# Designing a minibinder against a Holdemania DUF961 protein

The surface covered by this binder runs from the target's N-terminal tail along a short helix and onto neighbouring strands and a loop, mixing nonpolar side chains with polar and charged ones. The target is a DUF961 domain-containing protein from Holdemania, and the binder has 63 residues and three helices.

Target sequence: MVTATMADLLDSRREDSCTIQRVQPAAAGALDRNEQYVDVKTGVRCHLSLKTMSVPDGVGRYQVVNVFQVFVRPEIEIKQGDRLIVTKQGLTYVLAAGKAIRYGSHLEVTCQEVADV

Starting binder sequence: DEFEELERIFLYWLKEFIRKKNKEDPNFPENFDPEELLEYVAKELEDKFKNYEEAKKEYEKLR

This is the structural model for those sequences.
Amino acid sequence: MVTATMADLLDSRREDSCTIQRVQPAAAGALDRNEQYVDVKTGVRCHLSLKTMSVPDGVGRYQVVNVFQVFVRPEIEIKQGDRLIVTKQGLTYVLAAGKAIRYGSHLEVTCQEVADV
Amino acid sequence: DEFEELERIFLYWLKEFIRKKNKEDPNFPENFDPEELLEYVAKELEDKFKNYEEAKKEYEKLR
Repeated sequence: MVTATMADLLDSRREDSCTIQRVQPAAAGALDRNEQYVDVKTGVRCHLSLKTMSVPDGVGRYQVVNVFQVFVRPEIEIKQGDRLIVTKQGLTYVLAAGKAIRYGSHLEVTCQEVADV
Repeated sequence: DEFEELERIFLYWLKEFIRKKNKEDPNFPENFDPEELLEYVAKELEDKFKNYEEAKKEYEKLR
């Protein structure tokens, strides 16, 4: 480290771990349209934040939804649609990444939990 | 060493940011988890914390 940065400071406090997975591009002349997620990067330090919020359900009511945010170093690349496998305090979360927002100190990504059903 | 000094400087500004923001919004920072709060404040103070040298210059103006 040549000069200490705010990115270094924030990352030093993070305790969660993330694997970034991405849909494999279709091979030339591909016969199979099944999407397959592959690991792009493993062992990424992150912080996972869970929030709840009320959103309109379209019929004049509100529903409560869980909103996940993932924070990583600013140089990490996360594309919309990536799958983020986050381990936090022994629990694993499988998340679908939205569009990342990059700052000088970190990258933040709002995510939704992937339903298994 | 630079890392520890940067941390001290950031914690000073963090405390000042929280105090000022809480006067305007009594729910701040109670609506953040502790580590998310650090991320939030860091991006709001990005111009003061581009790198260690700039952070040190800004802090020394207060002493």

All structures and outcomes here are computed, not measured, with each effect judged by comparing how predicted interfaces score. Every candidate makes replacements in the working design, meaning the best binder so far, and is compared with it.

## 1. Position 53

Q: What follows from changing E to L at position 53?

A: Predicted affinity is much lower. Binder E53, in helix 3, only grazes target T3, yet with leucine the binder cannot be placed confidently. So light a contact does not explain the loss.

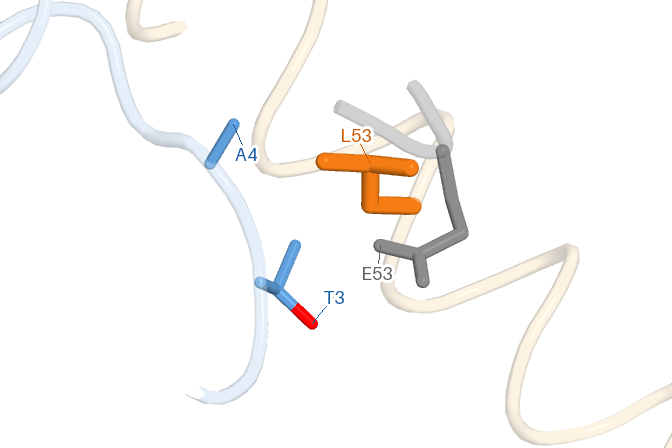
E to L at position 53, overlaid on the earlier pose near target T3 and A4, with the old side chain gray, the new one orange and target residues blue. Dashes in these pictures mark polar contacts in a single prediction; a bond that most other predictions lack is treated as absent in the text.

## 2. Position 39

Q: How does E to G at position 39 fare?

A: It is predicted to be very harmful. From helix 2, binder E39 lies against target L10, F71 and H106, forms a salt bridge with R14 and hydrogen-bonds to H106. The candidate has no reliable pose, plausibly because glycine removes that side chain and also favors helices poorly.

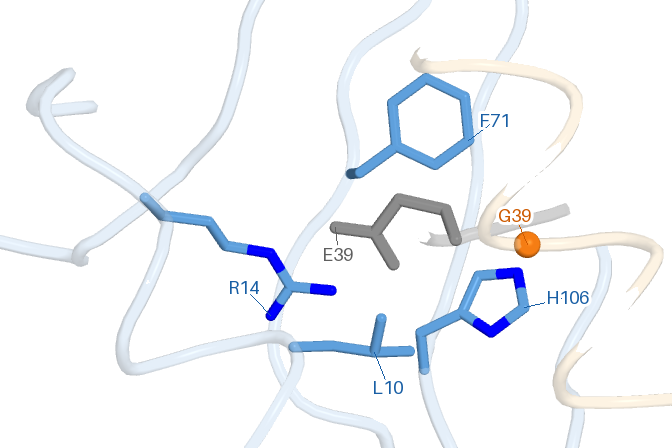
E to G at position 39, with target L10, R14, F71 and H106.

## 3. Position 2

Q: What is the effect of E to D at position 2?

A: The replacement is predicted to be harmless, but brings no gain and is not kept. Either acid just brushes target V2, T3 and A4. The backbone hydrogen bond between binder Y52 and target A4 disappears at no evident cost.

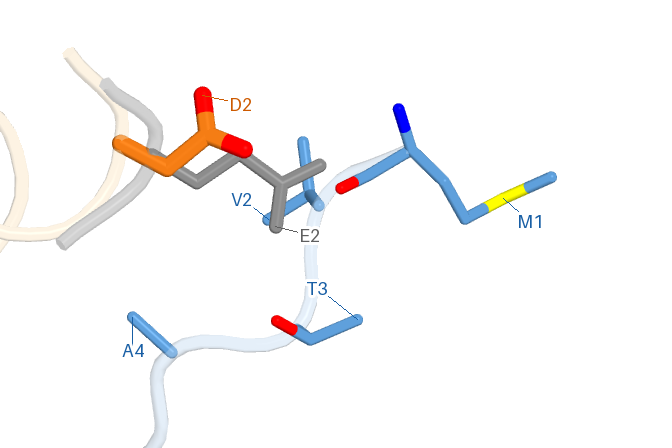
E to D at position 2, with target M1, V2, T3 and A4.

## 4. Position 6

Q: What does L to K at position 6 do?

A: The candidate is expected to be a weaker binder. In helix 1, binder L6 rests on target A4 and T5, while the lysine version has no dependable placement. A charge is probably costly where the two chains shut out water.

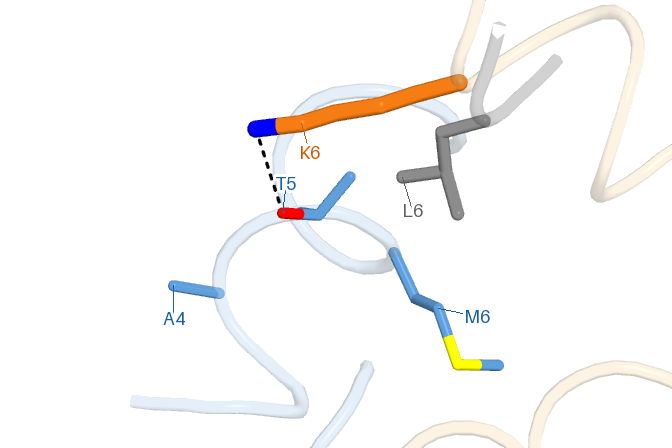
L to K at position 6, with target A4, T5 and M6.

## 5. Position 42

Q: How does the design respond to A to R at position 42?

A: It becomes far inferior by the score. Binder A42, in helix 2, sits against target M6 and L10, and arginine leaves the pose uncertain. This nonpolar spot likely cannot accommodate a long, charged side chain.

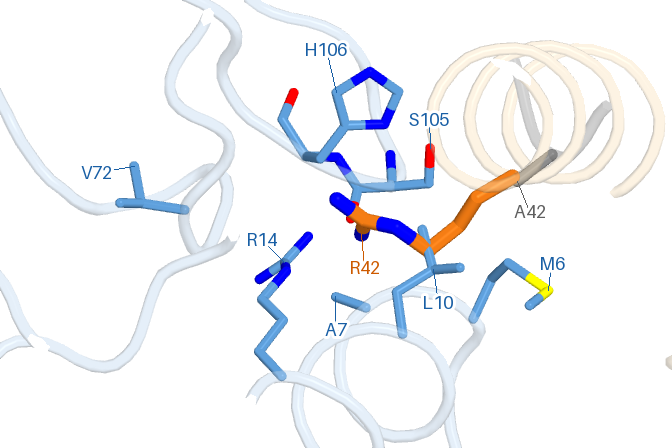
A to R at position 42, overlaid on the earlier pose, with target residues including M6, L10, R14 and H106.

## 6. Positions 2, 7 and 43

Q: What comes of combining E to D at position 2, E to W at position 7 and K to H at position 43?

A: Predicted affinity falls sharply. Binder E2 skims the target's tail, and binder E7 touches target L9. Binder K43 lies along target Y103 and H106 and forms a salt bridge with E108. No trustworthy pose remains. Histidine, shorter and mostly uncharged, may lose that bridge, but its effect cannot be separated from the tryptophan's. The replacement at position 2 is neutral alone.

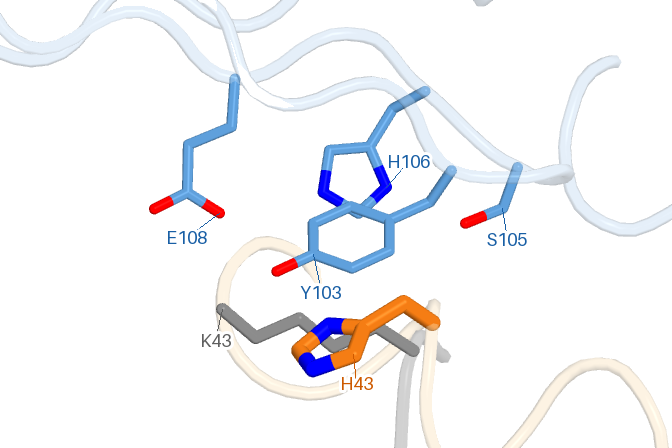
K to H at position 43, with target Y103, S105, H106 and E108.

## 7. Position 39

Q: What happens with E to L at position 39?

A: This is predicted to be harmful. The pose is again unresolved, although the loss is smaller than with glycine. Leucine could preserve the helix and some contact with target L10 and F71, but cannot pair with target R14, suggesting that both glutamate's carbon chain and its charge contribute.

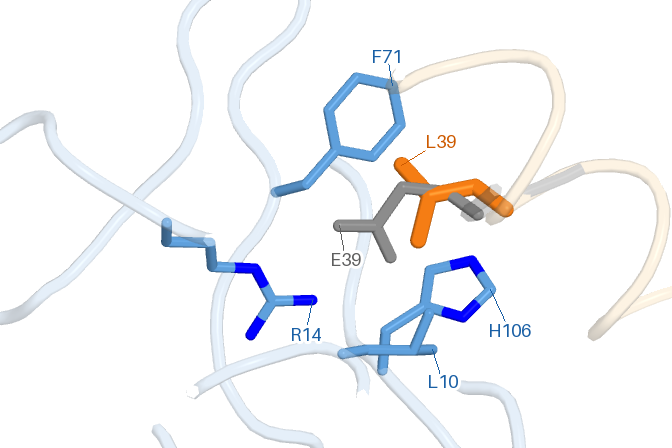
E to L at position 39, with target L10, R14, F71 and H106.

## 8. Position 3

Q: How does F to N at position 3 compare?

A: A much weaker binder is expected. The ring of binder F3 covers D8, L9 and S12 on the target's helix. With asparagine the prediction finds no convincing arrangement, perhaps because a small polar group leaves target L9 exposed.

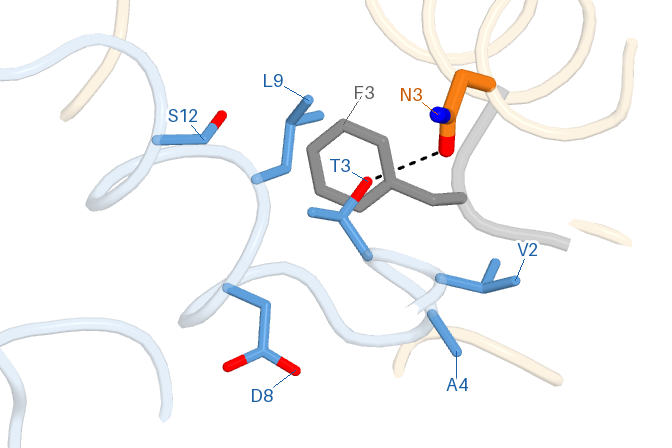
F to N at position 3, with target residues including D8, L9 and S12.

## 9. Position 49

Q: What results from F to V at position 49?

A: Predicted affinity is far lower. Binder F49 reaches target M6 from the loop after helix 2, and the valine version cannot be positioned reliably. Valine is also nonpolar, so reach or ring shape seems to matter.

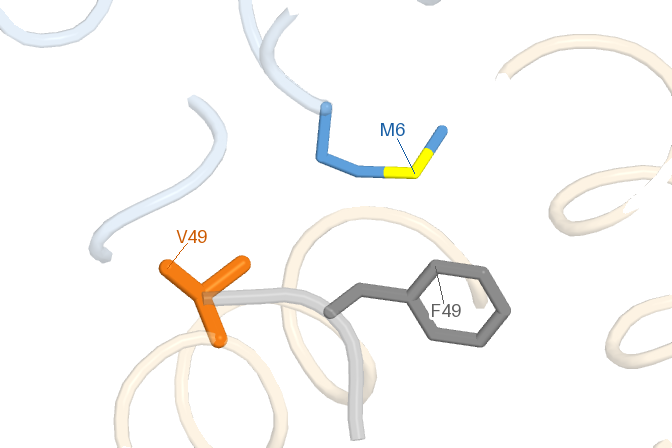
F to V at position 49, overlaid on the earlier pose beside target M6.

## 10. Positions 10, 35 and 39

Q: What do F to W at position 10, E to Y at position 35 and E to W at position 39 do together?

A: The set is predicted to be very harmful. Beforehand, binder F10 contacts target M6 and L9, while binder E35 and E39 form salt bridges with target R13 and R14, respectively. Afterward, the pose is in doubt. Crowding and lost charge pairing are both plausible, and no replacement can be singled out.

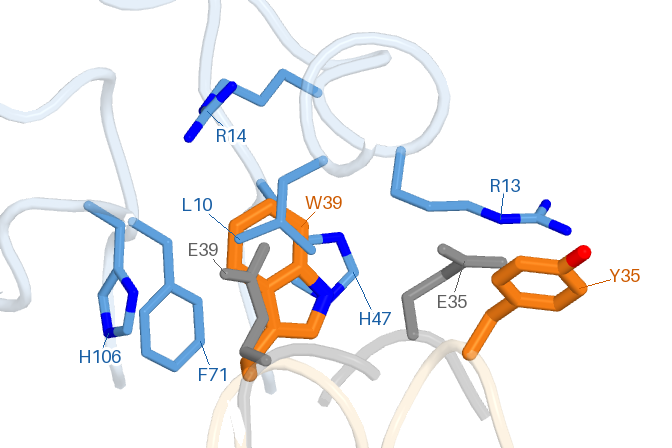
E to W at position 39 and E to Y at position 35, with target L10, R13, R14, H47, F71 and H106.

## 11. Positions 35, 38 and 50

Q: What follows from E to L at position 35, L to M at position 38 and K to T at position 50?

A: Predicted affinity is higher, and this candidate succeeds the starting sequence as the working design. Binder L35 gives up the salt bridge to target R13 but still lies against R13 and H47, now also reaching R14. Binder M38 keeps contact with target R13 and adds L10. Binder T50 lightly meets target T5 and M6, where lysine has no lasting contact.

Elsewhere, binder N31 gains a backbone hydrogen bond to target K51, and binder E36 settles against target S49. Broader nonpolar contact, including with the carbon stems of the arginines, may outweigh the lost bridge, though the credit belongs to the set.

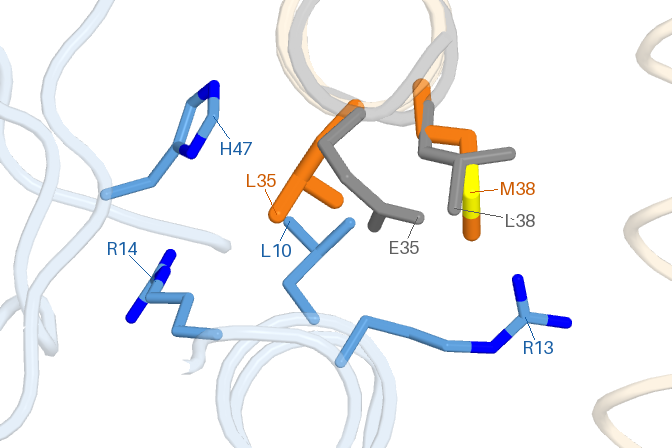
E to L at position 35 and L to M at position 38, with target L10, R13, R14 and H47.

## 12. Positions 36, 51 and 52

Q: How do E to D at position 36, N to L at position 51 and Y to I at position 52 fare?

A: The candidate is far inferior by the score. Binder E36 hydrogen-bonds to target S49, touches F71 and forms a salt bridge with K51. Binder N51 meets target T3, and the backbone of binder Y52 bonds to that of target A4. The new complex is too uncertain to read. Aspartate may fall short of its partners, but either other replacement could be responsible.

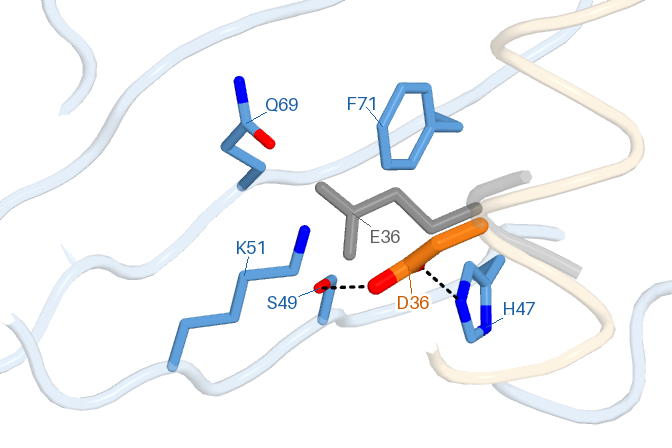
E to D at position 36, with target H47, S49, K51, Q69 and F71.

## 13. Positions 6, 32 and 41

Q: What is the effect of L to F at position 6, F to L at position 32 and V to A at position 41?

A: Predicted affinity is lower. Binder F6 keeps target T5 and M6 and trades A4 for V2 and L9. Binder L32 comes just within reach of target K51, while position 41 has no steady target contact either way.

Binder M38 and A42 gain contact with target L9 and M6, respectively. However, hydrogen bonds from binder N31 to target K51 and binder D33 to target S49 vanish, as does the packing of binder E36 against that serine. Gains on the target's helix may not repay losses on its strands.

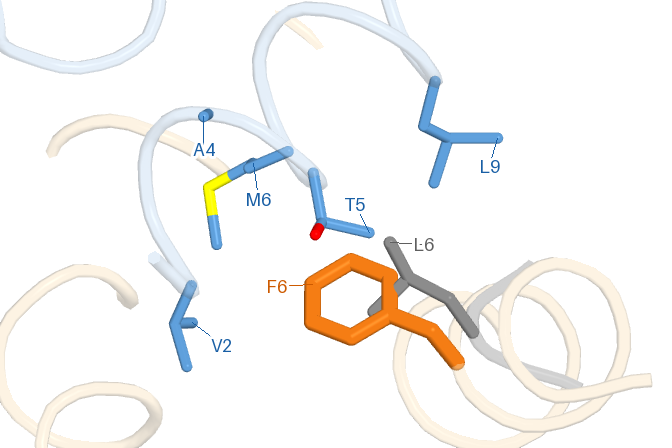
L to F at position 6, with target V2, A4, T5, M6 and L9.

## 14. Position 44

Q: What does E to Y at position 44 do?

A: It is predicted to be very helpful and joins the working design. Neither residue at this helix 2 position steadily touches the target. Elsewhere, binder E2 gains a hydrogen bond to target T3, binder T50 bonds backbone to backbone with target M6, and binder N51 meets target T5, while binder A42 loses target L10. The effect appears indirect, perhaps through a shift that seats the target's tail better.

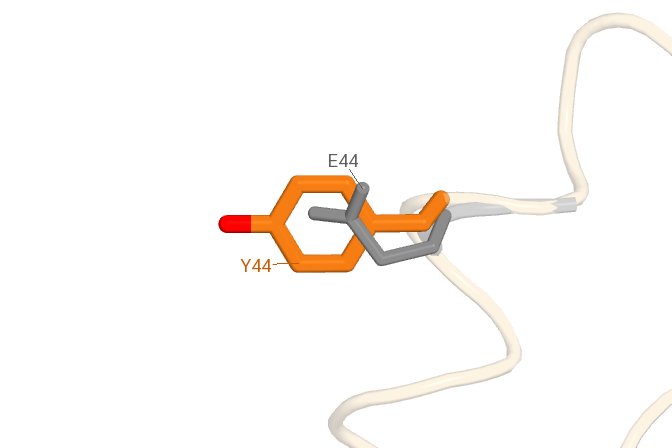
E to Y at position 44, with no target residue near enough to draw.

## 15. Position 52

Q: What happens with Y to V at position 52?

A: The candidate is expected to bind much more weakly. Binder V52 loses the backbone hydrogen bond to target A4, and binder E2, N51 and E53 lose contacts with target T3, although binder A42 regains target L10. Candidate 3 loses the same backbone bond harmlessly, so wider loosening around the tail is the likelier cause. Beta-branched residues may suit helix 3 poorly here, which would also fit the isoleucine in candidate 12.

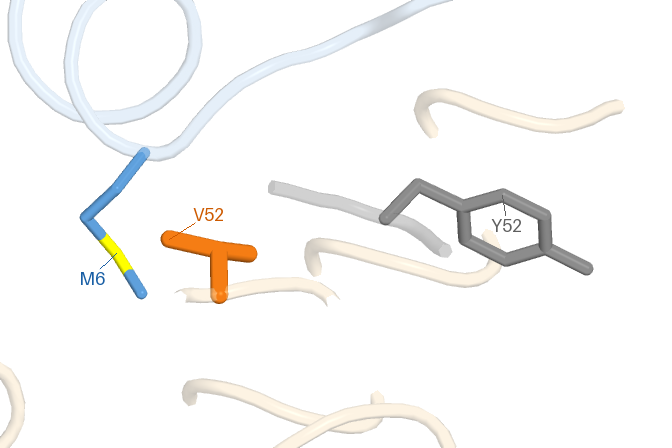
Y to V at position 52 near target M6, with the old binder overlaid on the new pose.

## 16. Position 10

Q: How does F to W at position 10 fare alone?

A: Predicted affinity drops steeply. Binder F10 nestles against target M6 and L9, and tryptophan yields no credible pose. The larger ring probably does not fit, consistent with candidate 10.

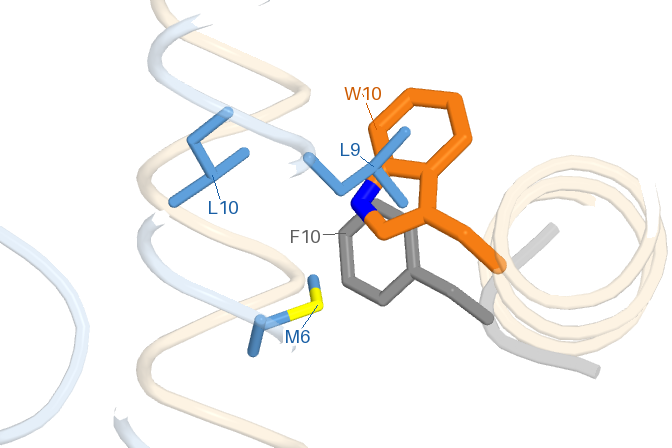
F to W at position 10, with target M6, L9 and L10.

## The resulting design

Candidate 14 is the best overall, far superior to the start by the score and with a confidently predicted interface. It carries E to L at position 35, L to M at position 38, E to Y at position 44 and K to T at position 50.

Final sequence: DEFEELERIFLYWLKEFIRKKNKEDPNFPENFDPLELMEYVAKYLEDKFTNYEEAKKEYEKLR

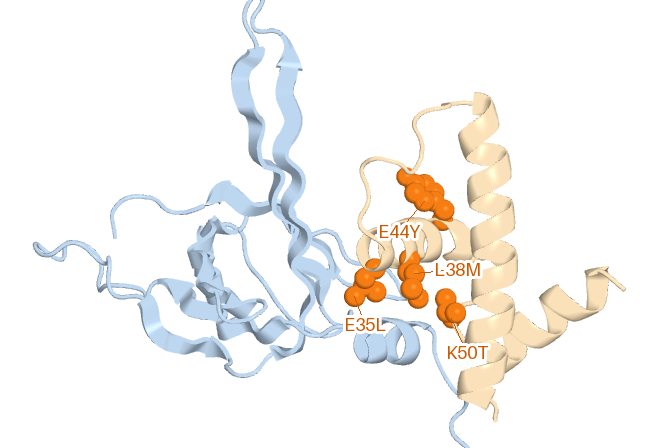
The whole final complex, with the target pale blue, the binder pale orange and side chains that differ from the start as orange spheres.

## What this target wants

The predictions favor closely fitted nonpolar side chains around target A4, M6 and L9, supplied by binder F3, L6, F10 and F49. Binder L35 and M38, favored as a set with T50, extend this cover over target L10, R13 and R14.

Beside that patch, the favored design matches charges: binder E39 with target R14, binder E36 with target K51, and binder K43 with target E108. Of these, only E39 is tested alone. Binder D33 hydrogen-bonds to the target's strands, and the backbones of binder T50 and Y52 hold its N-terminal stretch, apparently helped indirectly by binder Y44.

The predictions argue against lysine at binder position 6, arginine at 42, tryptophan at 10 and leucine at 53. They also disfavor giving up the glutamate at 39 or trading the rings at 3, 49 and 52 for small side chains.